# Tuning a nanobody against an ECF sigma factor

The binder covers a mostly helical surface of an ECF-subfamily RNA polymerase sigma-70 factor from Actinomycetes, where nonpolar side chains lie beside charged ones.

Target sequence, possibly a single domain: MACRTRQSVIEVDLEALRRGDDIAFLELVNAYHPTLLRLALVYSPSREVAEEAVQETWIAVLRALDGFEGRSTLRTWICRILINTARRRSAAENRSLPFSSVADGDDTPAVEPERFLRSGPYAGHWASPLHDWSTIPEHTLLAGELQDVVARAIAALSDNQRVVITLRDVEGWTSDEVCELLGVDAGHQRVILHRARSRVRAALERYLSPEVTGV

Starting nanobody: QVQLVETGGGLVQAGGSLRLSCVASGGSGIIYAMGWFRQAPGKERDFVAGINTFTGSTYYQDSVKGRFTISRDNAKNTVYLQMNSLKPEDTAVYYCKASSLTFRGGAGVYAVWGRGTLVTVSS

Computed backbone of the complex, before any changes:
């Protein structure tokens, strides 16, 4: 059975948030800060810039919360603010962005995989099993090792693939939510997700094959 | 880190008025809300009024609406509570609170409290 971490939308007391209730806001930050940082790392040239984008996002959320109309979930709205913030900051640095052109994805990672593994949020946030991967052997001793293999495989994906698999399989977002957030159609998302899953599955199969000498 | 200092408490007759002030100074992080809580003897600390420091939107406990007004001096980082038509049940220690967002070592949200000022409303 797949175990989800924070994929469920937390129950949010919106009136408390608007009043500046620090307990309500702390719950919001704890629920979504890891997701925001994972996304910002894809959109940013360095961890420092990603952290600044996340900080700017939280400030923007605080300023704009009175105007939140509930047309989307709060999670989607906050993540949209992050993506827009990261796009603006990365445009000033002439960096290529995920989904910066229609339907085109670069299968080559834009940043070093080590950045995602060493610098953090993925290292601490892979506790949940991925969805729809029931063919993976059910060895409890292997759960942590499998999570590490998955994290490395995701870090090696292209930016587009990493964003989609992270939202869909790590964060548990629906196809419709991801389409709304990223501005991509369902067919395009499905292709990207399929490619991402295939690469991660191939990495897992290599790890689980005792006859393969790793390099 | 942030320090809050309340002034303006004291003894007043029922029906009277007081104005509390809270000055925020020092510290890092971003204060996004300030407000007032009160604690009567033997009771828990209750919300009285709050203000969003970005938008100026104000919020009140139902029992004080129409009698109390919270406001902020944008230039002085100071929050006021104008208390009119005071009742003996308003007797309490009034605490200023600031809600702060910090990014040292990751995102964190915490409260900063003043030491409180006593308001006594005599019947």
């Amino acid at each position: 059975m797949a175990c989800r971490t924070r994929q469920s939308v937390i129950e949010v007391d919106l009136e408390a948030l608007r009043r500046g209730d620090d307990i309500a806001f702390l719950e919001l930050v704890n629920a979504y800060h890891p997701t925001l940082l994972r996304l910002a790392l894809v959109y940013s040239p360095s961890r420092e810039v990603a952290e600044e984008a996340v900080q700017e996002t939280w400030i923007a959320v605080l300023r704009a919360l009175d105007g939140f109309e509930g047309r989307s979930t709060l999670r989607t709205w906050i993540c949209r603010i992050l993506i827009n913030t990261a796009r603006r900051r990365s445009a000033a640095e002439n960096r290529s962005l995920p989904f910066s052109s229609v339907a085109d994805g670069d299968d080559t990672p834009a940043v070093e995989p080590e950045r995602f593994l060493r610098s953090g949020p993925y290292a601490g946030h892979w506790a949940s099993p991925l969805h729809d991967w029931s063919t993976i052997p059910e060895h409890t001793l292997l759960a942590g090792e499998l999570q590490d293999v998955v994290a490395r495989a995701i870090a090696a994906l292209s930016d587009n693939q990493r964003v989609v698999i992270t939202l869909r399989d790590v964060e548990g977002w629906t196809s419709d939510e991801v389409c709304e957030l990223l501005g991509v159609d369902a067919g395009h998302q499905r292709v990207i997700l399929h490619r991402a899953r295939s690469r991660v599955r191939a990495a897992l199969e290599r790890y689980l094959s005792p006859e393969v000498t790793g390099v | 880190q942030v320090q809050l200092v309340e002034t303006g408490g004291g003894l007043v007759q029922a029906g009277g008025s007081l104005r509390l002030s809270c000055v925020a100074s020092g510290g890092s992080g971003i204060i996004y809300a300030m407000g007032w809580f009160r604690q009567a003897p033997g009771k828990e600390r209750d919300f009285v009024a709050g203000i969003n420091t970005f938008t100026g939107s104000t919020y009140y406990q139902d029992s004080v609406k129409g009698r109390f007004t919270i406001s902020r001096d944008n230039a002085k980082n100071t929050v006021y509570l104008q208390m009119n038509s005071l009742k003996p049940e308003d007797t309490a220690v009034y605490y200023c609170k600031a809600s702060s967002l910090t990014f040292r070592g990751g995102a964190g949200v915490y409260a900063v409290w003043g030491r409180g000022t006593l308001v006594t409303v005599s019947s």

All structures and binding effects described here are computed, and none has been measured. Numbering runs sequentially along each chain, with no antibody scheme.

The target's Phe25, Trp58, Ile59 and Leu62 offer nonpolar surface, while Arg18, Arg19, Asp22, Arg63 and Asp66 supply charge. Each mutant is built on the running best and compared with it.

## The helical face and the Gly20 loop

Basically, F54L pushes predicted binding upward. In CDR2, leucine rests against the target's Leu62 and Arg63, as phenylalanine did. The binder's neighboring Thr55 trades its hydrogen bond to Asp66 for packing against Arg63. A more compact nonpolar side chain may let the loop settle better. This mutant becomes the running best.

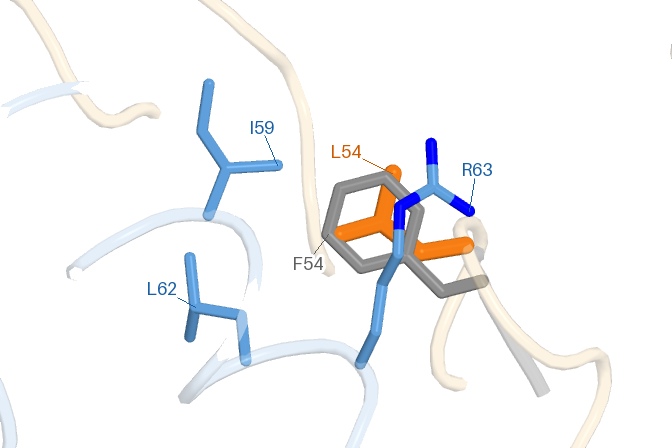
F54L near target residues Ile59, Leu62 and Arg63, with the old side chain gray, the new one orange and the target's residues blue. Here and below, any dashes link polar atoms that lie close in one sampled model; only those that persist from model to model count as bonds in the text.

Predicted binding, given F103L and Y110N in CDR3, drops. Phe103 lay against the target's Gln55 and Trp58. Leucine keeps Gln55, adding a hydrogen bond from its backbone, but loses Trp58. Tyr110 only grazed the target's Asp22, and asparagine makes no lasting contact. The binder's Leu101 also leaves Phe25. Reduced packing is a plausible cause, though either substitution could be responsible, and neither is kept.

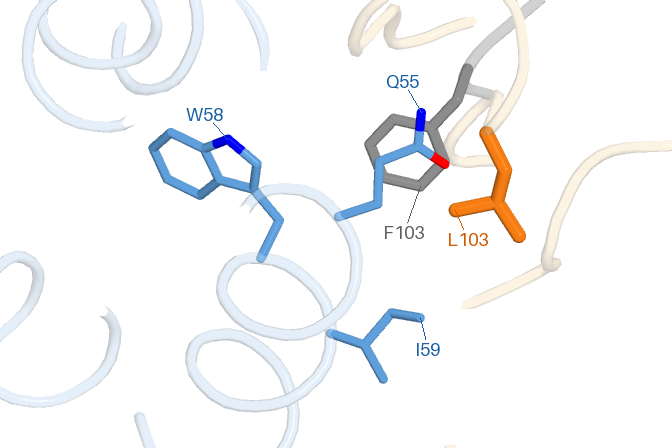
F103L beside the target's Gln55, Trp58 and Ile59.

Modelled affinity following Y32F, with the running best as reference, is roughly maintained. Both rings at this CDR1 position touch the target's Gly20, Phe25 and Leu62, so the hydroxyl seems dispensable. The binder's Ser99 gains contact with Asp22, to no clear benefit. Tyr32 stays.

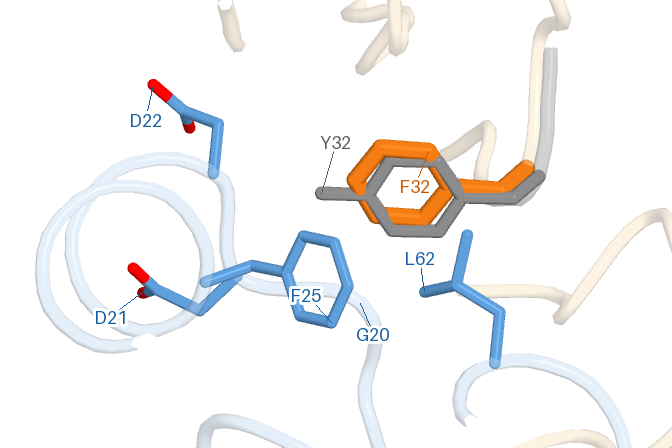
Y32F among the target's Gly20, Asp22, Phe25 and Leu62.

With S99Q in place, the binder is predicted to underperform the running best by a wide margin. Ser99 in CDR3 hydrogen-bonds to the backbone of the target's Gly20, whereas the mutant cannot be placed reliably on the target. Glutamine may be too long for such a close approach. Serine is retained.

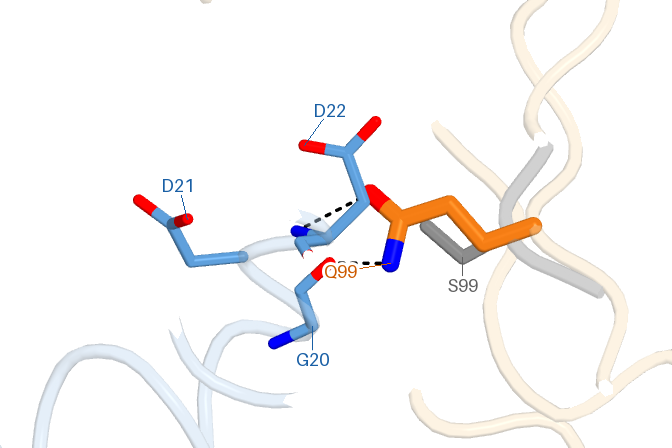
S99Q next to the target's Gly20, Asp21 and Asp22.

## Around the target's Asp66

What S28T and N52K do together, basically, is boost predicted binding. Position 28 in CDR1 has no stable target contact with either side chain. In CDR2, Asn52 hydrogen-bonded to the backbone of the target's Leu62. Lysine instead forms a salt bridge with Asp66, hydrogen-bonds to the Arg18 backbone and lies along Arg18 and Arg19. Elsewhere, the binder's Val109 gains Val29 and its Ala33 loses Gly20. Lysine's reach and charge offer a likely explanation, but the pair leaves the credit unresolved. Both substitutions carry forward.

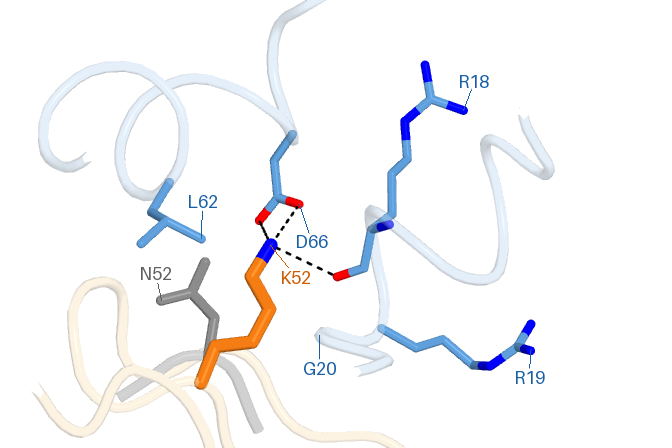
N52K with the target's Arg18, Arg19, Leu62 and Asp66.

According to the structural model, T55D greatly decreases binding. Thr55 leaned on the target's Arg63, which might seem to invite an acid. However, aspartate ends up near the target's Asp66, and repulsion probably outweighs a new contact between the binder's Ser99 and Asp22. Threonine stays.

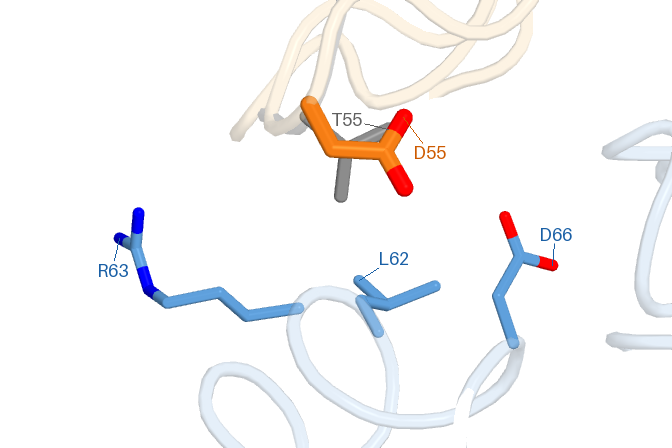
T55D near the target's Leu62, Arg63 and Asp66.

Basically, G29S with K52N pushes predicted binding far downward. Position 29 in CDR1 holds no steady contact before or after. Asn52 only brushes the target's Arg18 and Leu62, giving up lysine's salt bridge and hydrogen bond. The binder's Leu54 gains a backbone hydrogen bond to Arg63, while Val109 loses Val29. This supports a role for lysine, although removing Gly29 could also strain CDR1. The pair is discarded.

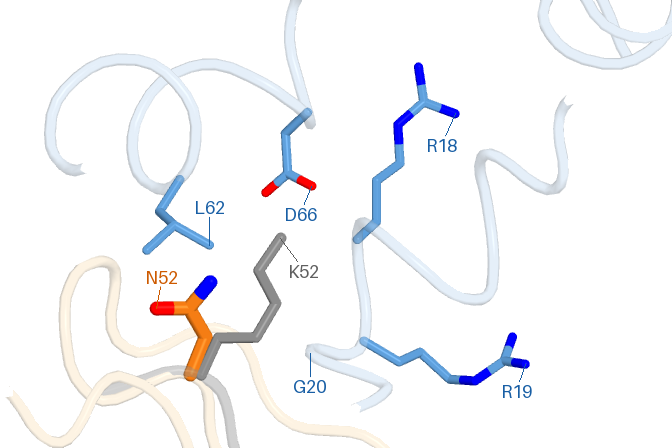
K52N with the target's Arg18, Arg19, Leu62 and Asp66.

## CDR3 and its CDR2 neighbors

Computed binding, given A107G, drops sharply. Ala107 in CDR3 sits against the target's His33, and glycine loses that contact. The binder's Gly106 gains a backbone hydrogen bond to His33, but Tyr32 slips off Gly20. Alanine's methyl group may both supply packing and restrain a glycine-rich loop, and it remains in the design.

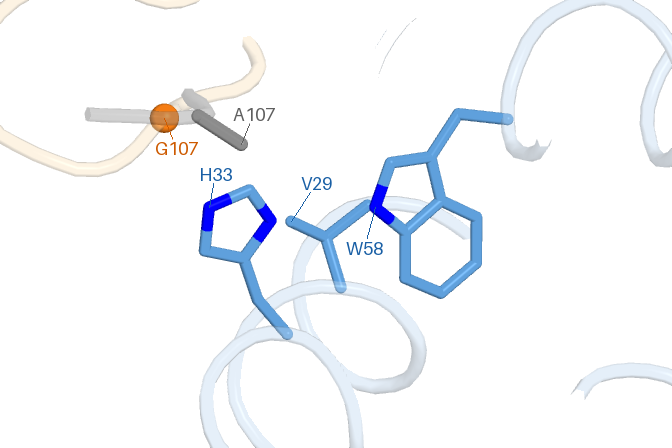
A107G near the target's Val29, His33 and Trp58.

Predicted affinity following L54V and A107W decreases steeply against the running best. Leu54 met the target's Leu62 and Arg63, and Ala107 met His33, but the mutant has no dependable binding pose. Valine may be too short, tryptophan too bulky, or both. Neither is adopted.

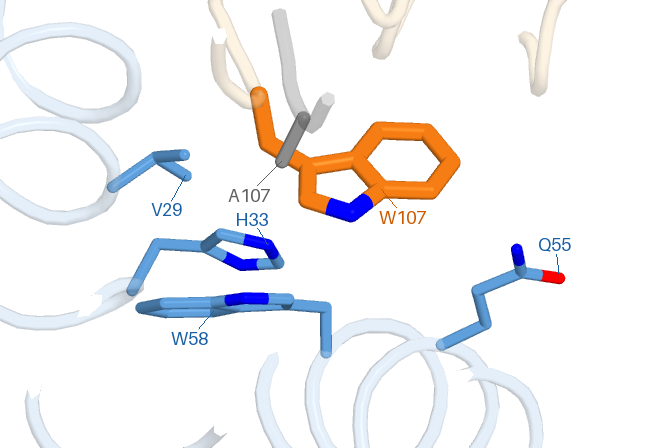
A107W laid onto the earlier design's pose, near the target's Val29, His33, Gln55 and Trp58.

With K52E and S99P in place, the binder is expected to fall far short of the running best. No trustworthy pose emerges. Glutamate would put a negative charge where Lys52 paired with the target's Asp66. Ser99 only skims Gly20 and Asp22 in the running best, but proline could distort CDR3. The two effects cannot be separated, and both substitutions are dropped.

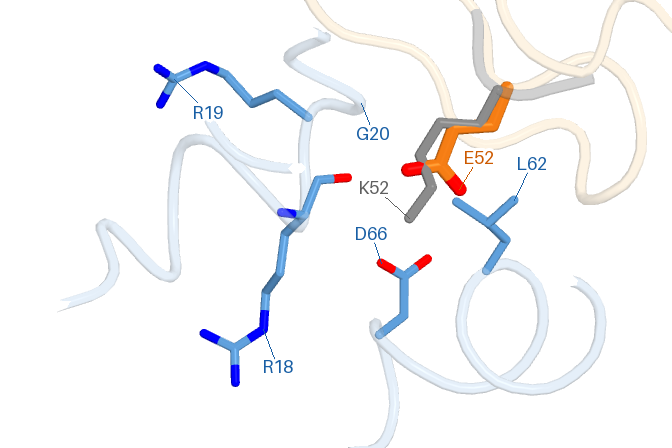
K52E laid onto the earlier design's pose, near the target's Arg18, Arg19 and Asp66.

What S100V does, basically, is boost modelled binding. Neither serine nor valine at this CDR3 position holds on to the target, so contacts do not explain the gain. Valine's branched side chain might favor a useful loop shape. This mutant becomes the running best.

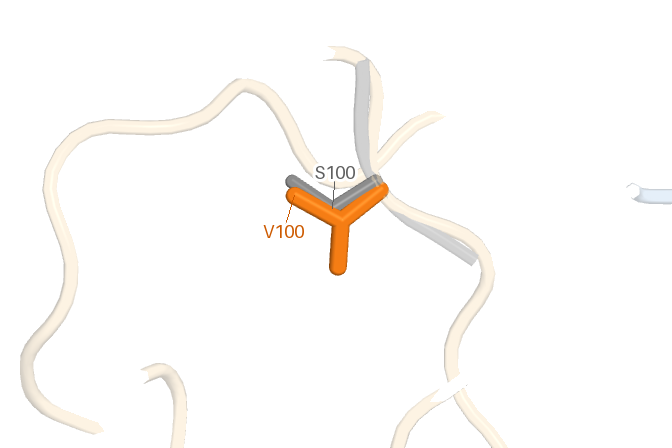
S100V, with no target residue close enough to be drawn.

## The nonpolar surface from Phe25 to Leu62

According to the structural model, Y32L strongly decreases binding. The binder's Tyr32 spanned the target's Gly20, Phe25 and Leu62, while the leucine mutant finds no reliable placement. Since phenylalanine was tolerated, a flat ring seems to matter beyond being nonpolar. Tyrosine stays.

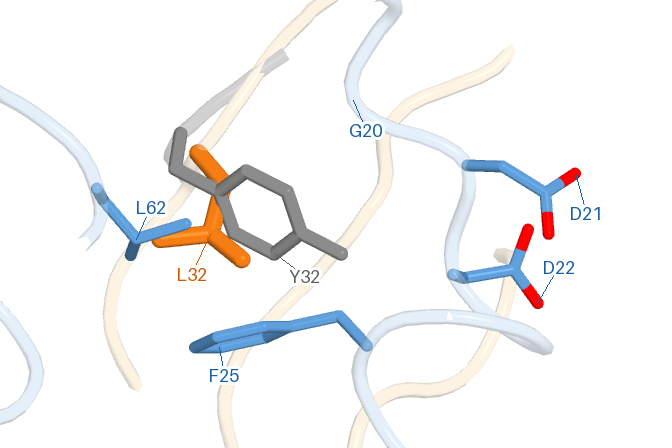
Y32L laid onto the earlier design's pose, among the target's Gly20, Phe25 and Leu62.

Basically, Y32N also pushes predicted binding far downward. Again the pose is uncertain. A small polar amide is probably a poor replacement for a ring against the target's Phe25 and Leu62, and it is not kept.

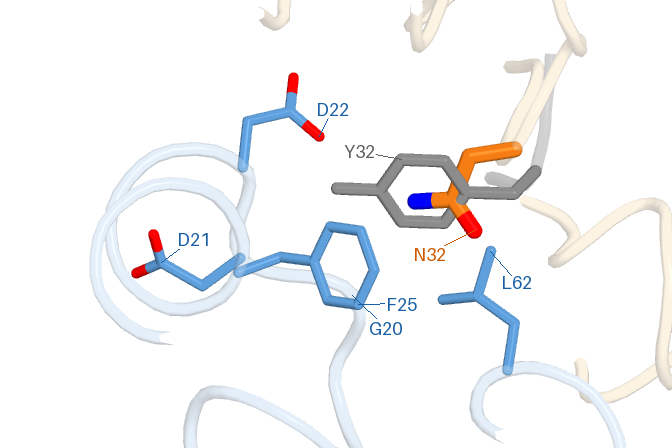
Y32N among the target's Gly20, Phe25 and Leu62.

Predicted binding, given F103L alone, drops. Leucine now reaches both of phenylalanine's target partners, Gln55 and Trp58, though the binder's Tyr32 loses Gly20. The substitution therefore carries a cost even without Y110N, perhaps because a ring covers Trp58 more fully. Phe103 remains.

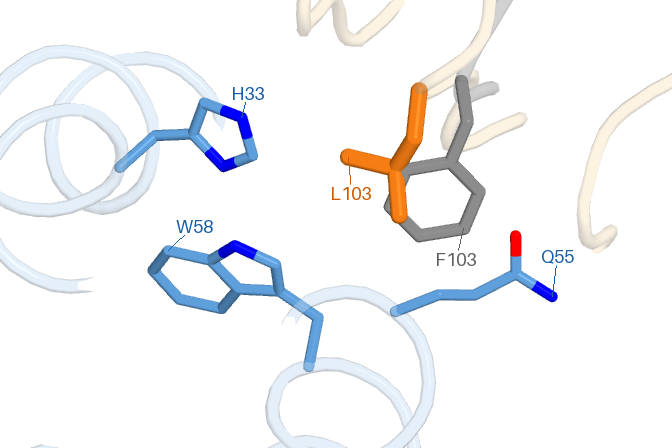
F103L beside the target's His33, Gln55 and Trp58.

Computed affinity following L54W, relative to the running best, decreases. Tryptophan keeps the target's Leu62 and Arg63 and adds Ile59. However, the binder's Lys52 loses Arg19, and Thr55 swaps its Arg63 packing for a hydrogen bond to Asp66. As with the original phenylalanine, a large ring seems to unsettle its neighbors. Leucine stays.

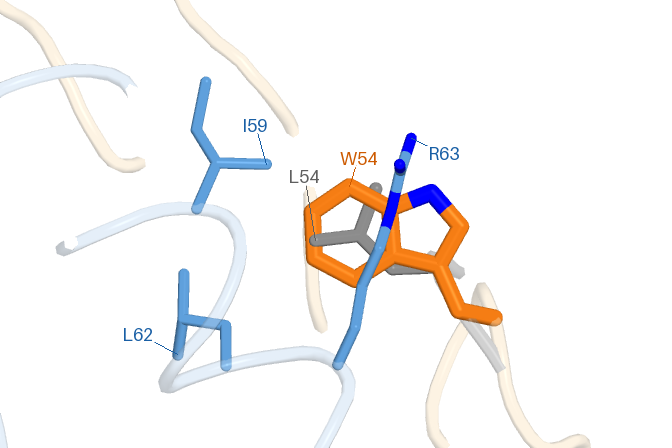
L54W near the target's Ile59, Leu62 and Arg63.

With Y32P and A111P in place, the binder is predicted to underperform the running best badly. Pro32 keeps the target's Phe25 and Leu62 but loses Gly20, while Pro111 in CDR3 presses on Asp22, which alanine hardly reached. New contacts link the binder's Ile30 to Gln55, Tyr59 to Arg18 and Ser99 to Asp22, but Lys52 loses its Arg18 hydrogen bond and Arg19 packing. The missing ring is a likely contributor, though either proline could bend its loop. Neither is kept.

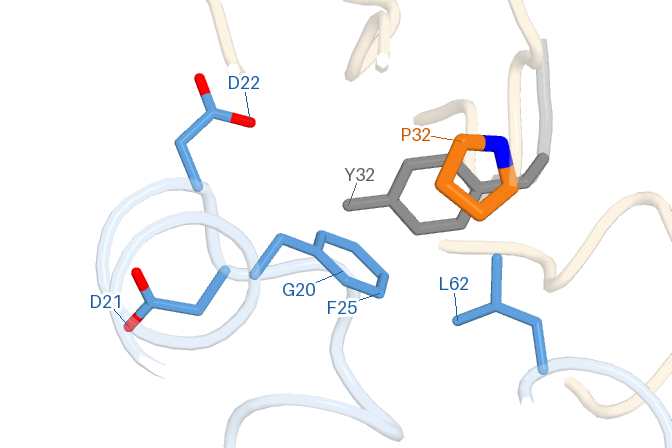
Y32P among the target's Gly20, Asp22, Phe25 and Leu62.

## The whole interface

The best design overall carries S28T, N52K, F54L and S100V. It is predicted to bind far better than the starting nanobody, with moderate confidence in the modelled interface.

Final sequence: QVQLVETGGGLVQAGGSLRLSCVASGGTGIIYAMGWFRQAPGKERDFVAGIKTLTGSTYYQDSVKGRFTISRDNAKNTVYLQMNSLKPEDTAVYYCKASVLTFRGGAGVYAVWGRGTLVTVSS

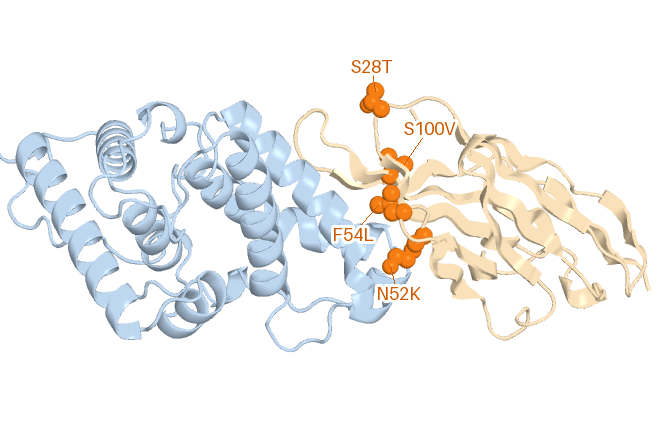
The final complex, with the target pale blue, the binder pale orange and side chains that differ from the start as orange spheres.

The predictions favor aromatic rings at binder position 32, against the target's Phe25 and Leu62, and at 103, against Trp58. They prefer leucine to a large ring at 54, alanine at 107 beside His33, and serine at 99 beside Gly20. Valine is favored at 100 despite making no steady contact.

Near the target's Asp66, the predictions favor lysine at 52, though it was never changed alone, and neutral threonine at 55. The binder's Ser57 hydrogen bond to Asp66, Tyr59 hydrogen bond to Arg18 and Lys97 salt bridge with Asp22 persist, as does packing by Ile30, Leu101 and Val109, but these positions were not varied.

The models argue against placing an acid near Asp66, removing the ring at 32 or 103, lengthening residue 99, or trimming residue 107 to glycine. They also caution against added bulk that gains a contact while disturbing its neighbors.